Interviewer: What chemical problem does this site pose?

Designer: The target, an LPS-assembly lipoprotein from Rhodospirillales, mixes greasy and charged side chains across helices, strands and loops. A binder has to cover the former without stranding the latter. All structures and binding effects here are computed, not measured.

Interviewer: The target sequence is: MLSFKFYVLLLSLWSLFGCGFQPLYERHNNGGIADRFLEIEVAPVKNHLGQQFRNELTHQLHGGVTRNRITYRLVTELTESQASLAVQKSAFATRANLTVAANFTLIRDADQMAVFSSTGQSVVSFNILDSEFASSLAKRNARSRAVRELAVAMRLKLASYFESIRKNPGHTNEAK

The starting minibinder, our first reference, is: SHREQLENFILEGLQNLDEVEPELKAAESLEERKEVIKRFSKRMAKERGFTLTEKELKLTVKVLAGAAEINVEEAAQ

Predicted starting complex, target first:
Amino acid sequence: MLSFKFYVLLLSLWSLFGCGFQPLYERHNNGGIADRFLEIEVAPVKNHLGQQFRNELTHQLHGGVTRNRITYRLVTELTESQASLAVQKSAFATRANLTVAANFTLIRDADQMAVFSSTGQSVVSFNILDSEFASSLAKRNARSRAVRELAVAMRLKLASYFESIRKNPGHTNEAK
Amino acid sequence: SHREQLENFILEGLQNLDEVEPELKAAESLEERKEVIKRFSKRMAKERGFTLTEKELKLTVKVLAGAAEINVEEAAQ
């Protein structure tokens, strides 16, 4: 009996924190683009690198917001390649480049139309060390950096697409 | 396992190298950069309550110092 009234009182107190100091943050956003990002579901991407990319891009698009009206689905295919830079030797090891590339398609859920397609890539360097243990860690870190940079590049292409259709409805469906 | 703990420790160090970027840029030699990384590694281990053997510390410094060199070169482009 007392706990029910106490619970109601706590709920009432909690609702009072919702008033006051919130509007300043959204004036820095180009208000329509951030809302469009919230409408995108990043579809599952195969393998561990793909899951890592999906998580990173979802975080960059949604900013931690967990309830969204999804009106777009983003389908992505990733490839990974590595090339050793045999002519470049640092003070510590042979250098290698890791390339992560994506082909992506933005699909509008209302009509299942592919409204935008593009590509992106990220190239990062890491050391090949004389220990397989150390080299595996350097490469795992390189994958994380490449995925984060790739997600930034794709977010920018999506932003450019939404800005282009805001200005010129019906003219462009592909980033340059 | 201890191997997984060491792996996660080194990966966290790689992700947080920017904490010592000013000291790395101020260093005038490879040995100074290695000392910066060694101090960073020891501080990070203490904060986590993680004990490094001397061999593990040398390995950590090797991985982190190499990555710090690459990050400086990429930023210069």

How do they meet?

Designer: Binder helix 1 lies against the target's helical Phe133, Leu137, Arg140 and Asn141. Helix 2 touches loop residue Phe92, and helix 3 reaches from Phe133 to the strands around Arg95 and Asn127.

Interviewer: What does E7Q+L30F+E69R do?

Designer: It is expected to be a weaker binder. Binder Glu7 originally pairs with target Arg140, Leu30 touches Phe92, and Glu69 hydrogen-bonds to Ser90. Removing two acids near target arginines may hurt, but the variant has no reliable pose to examine.

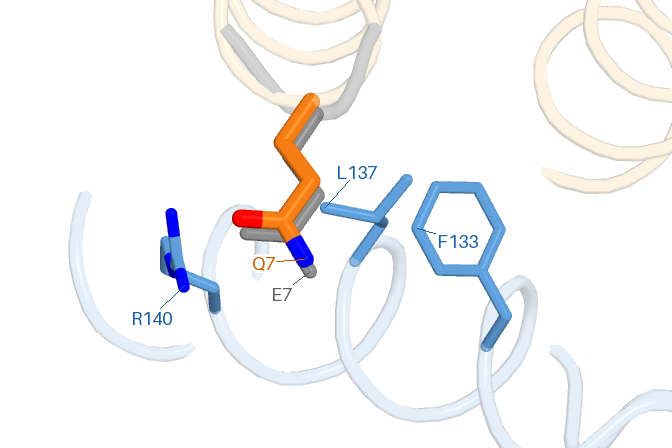
E7Q near target Phe133, Leu137 and Arg140, with the old side chain gray, the new one orange and target residues blue. Each close-up shows one of several predicted models, with close polar atoms joined by dashes; some don't hold up in repeat predictions, and the text doesn't count them.

Interviewer: And L30P, in helix 2?

Designer: Predicted binding is about the same, so the reference stays. Proline gives up leucine's contact with target Phe92, which suggests that contact contributes little.

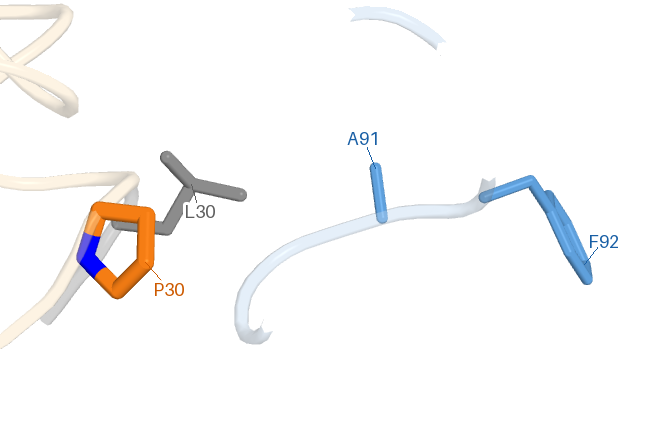
L30P beside target Ala91 and Phe92.

Interviewer: What about L14M, in helix 1?

Designer: We expect a far stronger binder, and it becomes the reference. Both side chains rest on target Asn141, so the contacts don't explain the gain. Unbranched, flexible methionine may simply fit better.

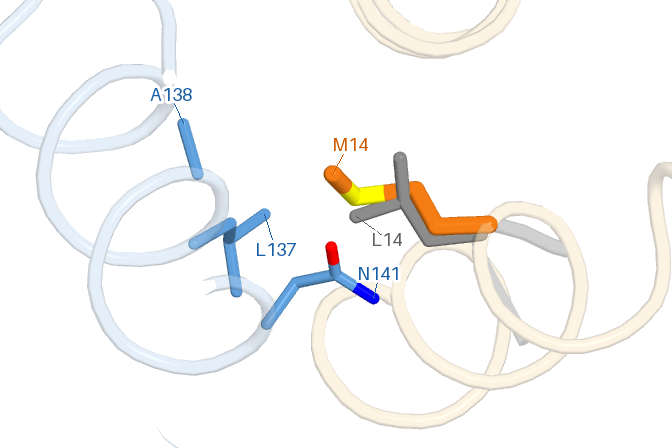
L14M with target Leu137, Ala138 and Asn141.

Interviewer: How does L6M+E69S fare?

Designer: A weaker binder is expected. Met6 loses leucine's hold on target Phe133. In this reference, binder Glu69 lies against Phe92 and forms a salt bridge with Arg95, and short, neutral serine does neither. Either loss could matter, despite a new contact between binder Ile70 and target Asn127.

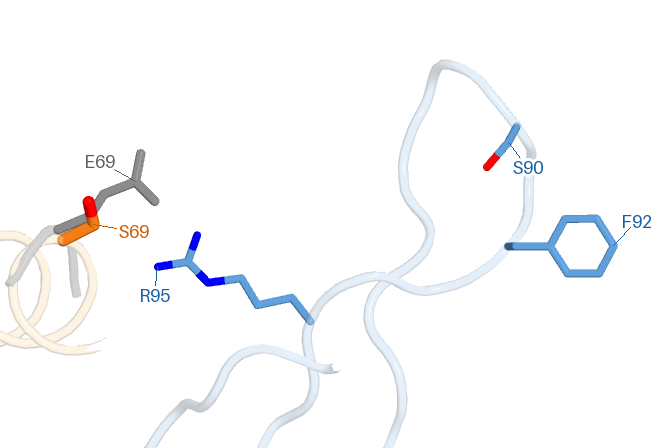
E69S near target Ser90, Phe92 and Arg95.

Interviewer: What comes of K38E+K62Y+G66S?

Designer: This is expected to be a stronger binder and is carried forward. In helix 3, Tyr62 trades lysine's salt bridge with target Asp130 for a hydrogen bond to its backbone and packing against Phe92, Leu129 and Ala134. Ser66 also touches Phe92 and Leu129, and hydrogen-bonds to Asn127, as glycine's backbone did. Position 38 has no lasting target contact either way. Better coverage of the loops may help, though this round cannot apportion credit.

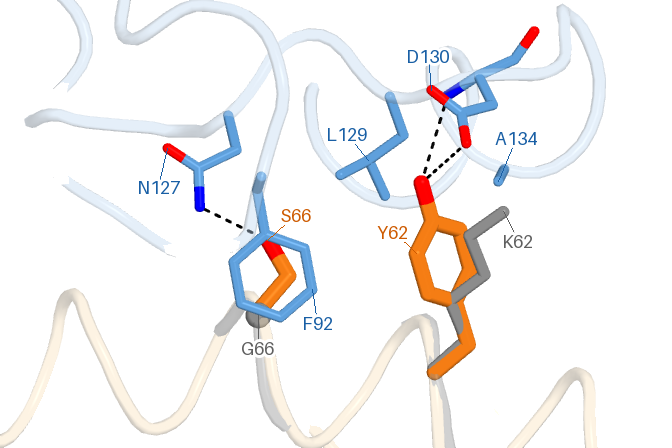
K62Y+G66S with target Phe92, Asn127, Leu129, Asp130 and Ala134, the old binder overlaid on the new pose.

Interviewer: And I10M+L30F+E74W?

Designer: The expectation is a much weaker binder. Met10 keeps isoleucine's contact with target Leu137 and adds Phe133, while Phe30 finds no stable partner. Trp74 loses glutamate's bonds to Arg145 and the Ser125 backbone, and binder Glu69 leaves Ser90 and Phe92. The larger side chains may disturb how the binder sits.

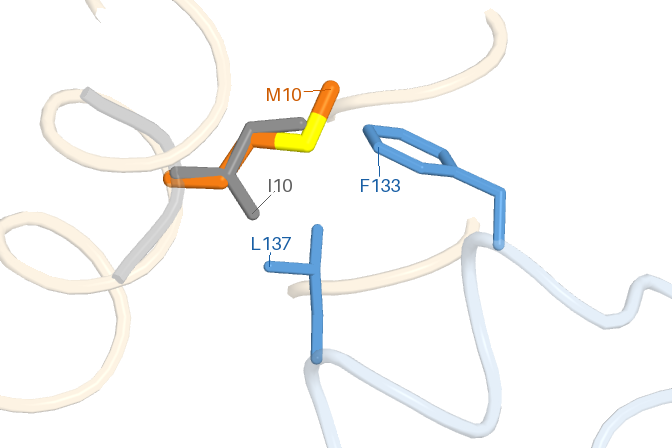
I10M against target Phe133 and Leu137.

Interviewer: What happens with V63Y, in helix 3?

Designer: That mutation alone is expected to make a far weaker binder. Valine sits against target Ala134, and tyrosine yields no dependable pose. I infer that there is too little room for a ring.

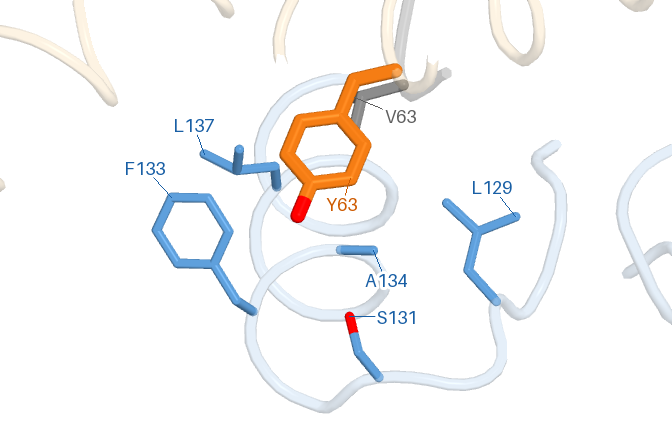
V63Y amid target Leu129, Ser131, Phe133, Ala134 and Leu137.

Interviewer: How about R3L+I10V+I37L?

Designer: Expected binding hardly changes, and the reference stands. Leu3 touches target Phe133 as arginine did, Val10 still reaches Leu137, and position 37 remains off the interface. Slightly smaller hydrophobic packing seems sufficient at position 10.

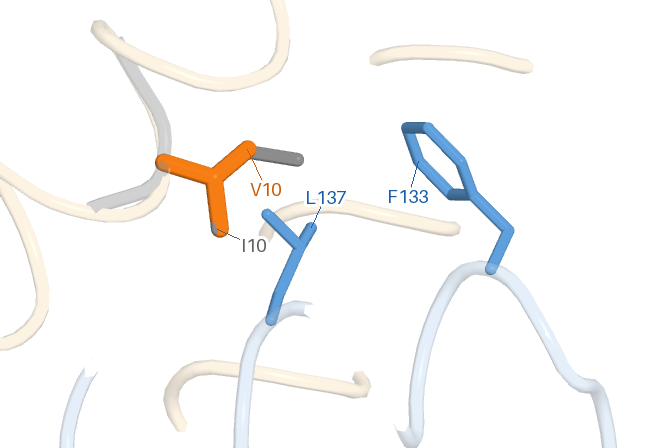
I10V beside target Phe133 and Leu137.

Interviewer: And I10K+L59K+E69A?

Designer: It is expected to be a much weaker binder, with no trustworthy pose. Lysines replace the residues covering target Leu137 and Phe133, and burying charge there is probably costly. Alanine also cannot reproduce binder Glu69's bonds to Ser90, Asn127 and Arg95.

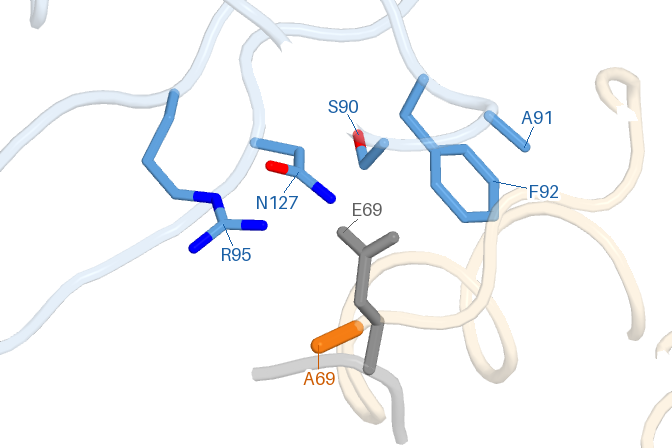
E69A near target Ser90, Phe92, Arg95 and Asn127, the variant overlaid on the earlier design's pose.

Interviewer: Where does M14F+L30Y+E69R land?

Designer: Well behind the reference, as a far weaker predicted binder. Phe14 retains methionine's contacts with target Leu137 and Asn141, and Tyr30 makes none that last. Arg69 loses glutamate's whole network, perhaps repelled by Arg95, while binder Tyr62 and Ser66 both slip off Phe92.

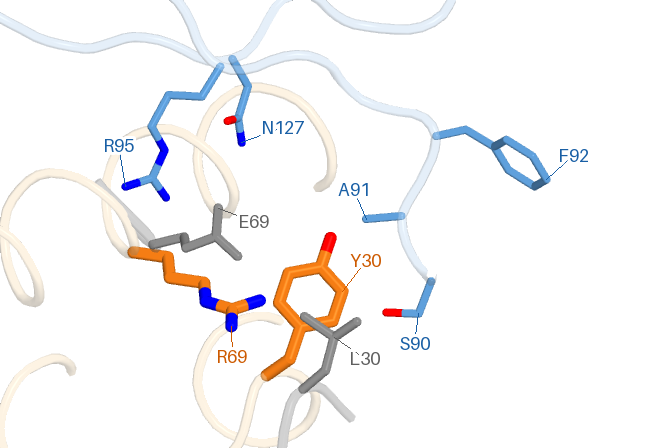
E69R+L30Y with target Ser90, Ala91, Phe92, Arg95 and Asn127.

Interviewer: What of M44R+Y62K?

Designer: We expect a comparable binder, so the reference is kept. Position 44 engages the target in neither form. Lys62 gives up tyrosine's packing and recovers the salt bridge with target Asp130. That hints that the earlier gain owes more to Ser66 than to the ring.

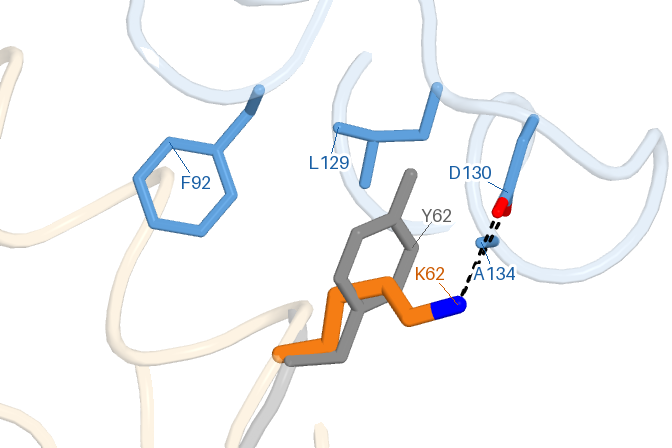
Y62K near target Phe92, Leu129, Asp130 and Ala134.

Interviewer: Then what does S66E do?

Designer: It makes for a weaker binder in the predictions. Glutamate still contacts target Asn127 and Leu129, but not Phe92. Elsewhere, binder Tyr62 loses Phe92, Glu69 its bond to Ser90, and Leu11 its contact with Leu137. A long, charged side chain seems to fit poorly here.

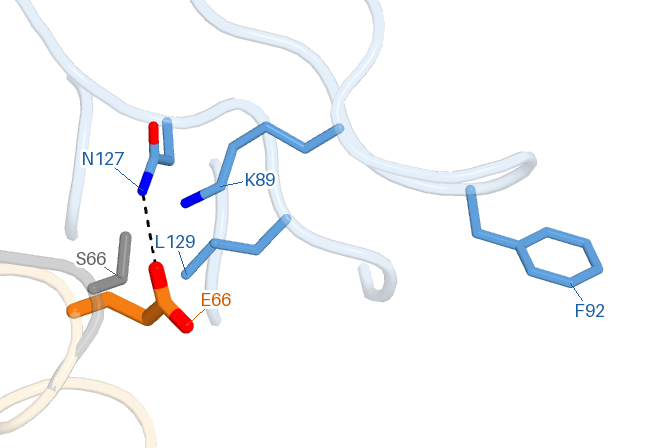
S66E among target Lys89, Phe92, Asn127 and Leu129.

Interviewer: And N8E, in helix 1?

Designer: The expected result is neither a stronger nor a weaker binder, and it is not kept. Asparagine only grazes target Arg140, whereas glutamate forms a salt bridge. Such a pair may barely repay the cost of shedding water.

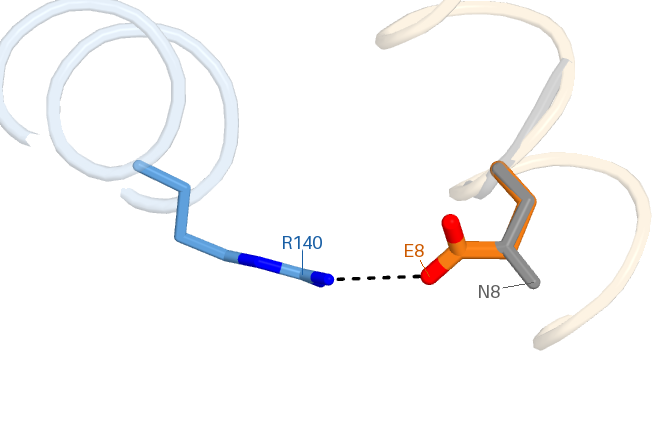
N8E next to target Arg140.

Interviewer: How does E69R+E74S compare?

Designer: This pair is expected to give a weaker binder. Arg69 keeps only the hydrogen bond to target Ser90, Ser74 loses Ser125 and Arg145, and binder Tyr62 leaves Phe92. Each variant replacing Glu69 fares worse, though always alongside other mutations.

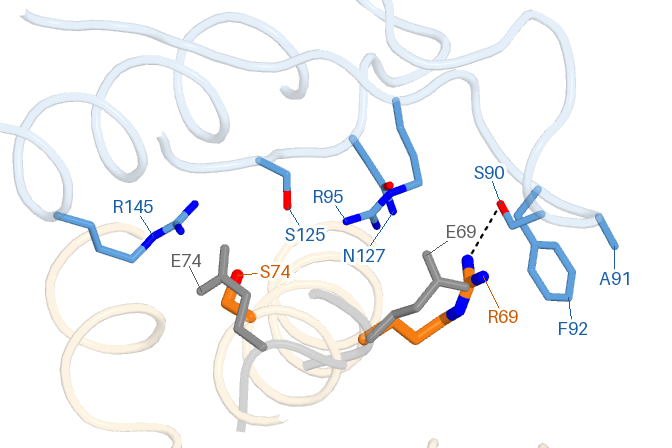
E69R+E74S with target Ser90, Phe92, Arg95, Ser125, Asn127 and Arg145.

Interviewer: What about R3P+R43Q+E74R?

Designer: Predicted binding is essentially unchanged, as is the reference. Pro3 only brushes target Phe133, and position 43 stays out of contact. Arg74 replaces a salt bridge with a like charge near Arg145, while binder Ser66 gains a backbone bond to Asn127. Glu74 thus looks dispensable, pointing to position 69 in the previous round.

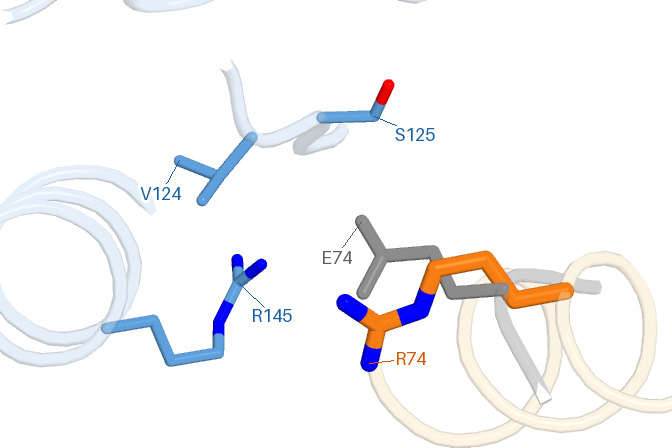
E74R near target Val124, Ser125 and Arg145.

Interviewer: And E28K+A67Q?

Designer: A stronger binder is expected, and this becomes the reference. Binder loop position 28 has no persistent target contact with either charge. In helix 3, Gln67 reaches further than alanine and hydrogen-bonds to target Arg145, while Ser66 gains a backbone bond to Asn127. Glutamine is the plausible contributor, but it is not tested alone.

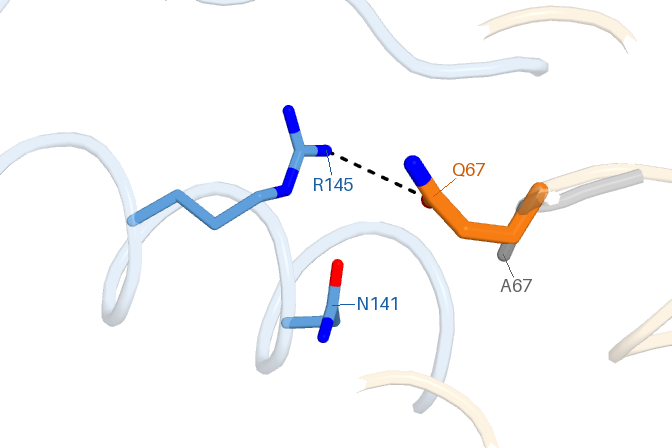
A67Q with target Asn141 and Arg145.

Interviewer: What does Y62E do?

Designer: It is expected to be about as strong a binder, so tyrosine stays. Glutamate abandons the ring's packing and hydrogen bonds and puts negative charge near target Asp130. Binder Lys34 picks up Phe92, but the contacts don't really explain such tolerance.

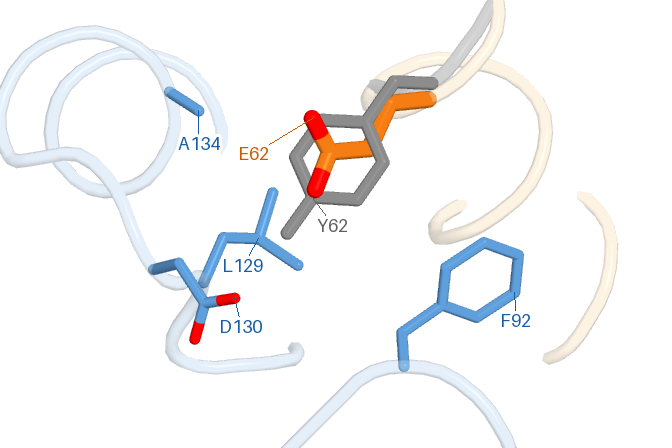
Y62E beside target Phe92, Leu129, Asp130 and Ala134.

Interviewer: Which design comes out best overall?

Designer: The one carrying L14M+E28K+K38E+K62Y+G66S+A67Q. It is expected to be a far stronger binder than the start, with a confidently modelled interface.

Its sequence is: SHREQLENFILEGMQNLDEVEPELKAAKSLEERKEVIERFSKRMAKERGFTLTEKELKLTVYVLASQAEINVEEAAQ

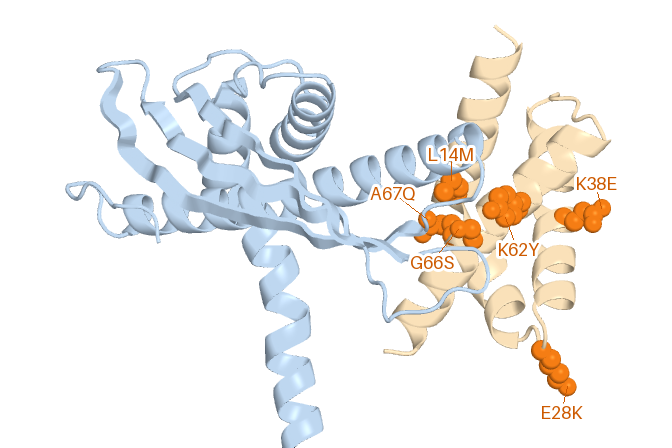
The final complex, with the target pale blue, the binder pale orange and side chains differing from the start as orange spheres.

Interviewer: So what does this target want from a binder?

Designer: The predictions favor hydrophobic cover for target Phe133 and Leu137 from binder Leu6, Ile10, Leu11 and Leu59, with Glu7 pairing with Arg140. Methionine at 14, against Asn141, is the clearest single gain, and position 63 needs something compact against Ala134.

Along the loops and strands, they favor a small polar residue at 66 beside target Phe92 and Asn127, glutamate at 69 linking Ser90, Asn127 and Arg95, and probably glutamine at 67 for Arg145. Binder Ile70 and Glu73 also meet the strands, but go untested. Positions 3, 8, 62 and 74 appear more forgiving.

They disfavor a ring at 63, glutamate at 66 and, judging from combined mutations, lysines on the hydrophobic patch or arginine at 69. An extra salt bridge does not by itself promise stronger predicted binding.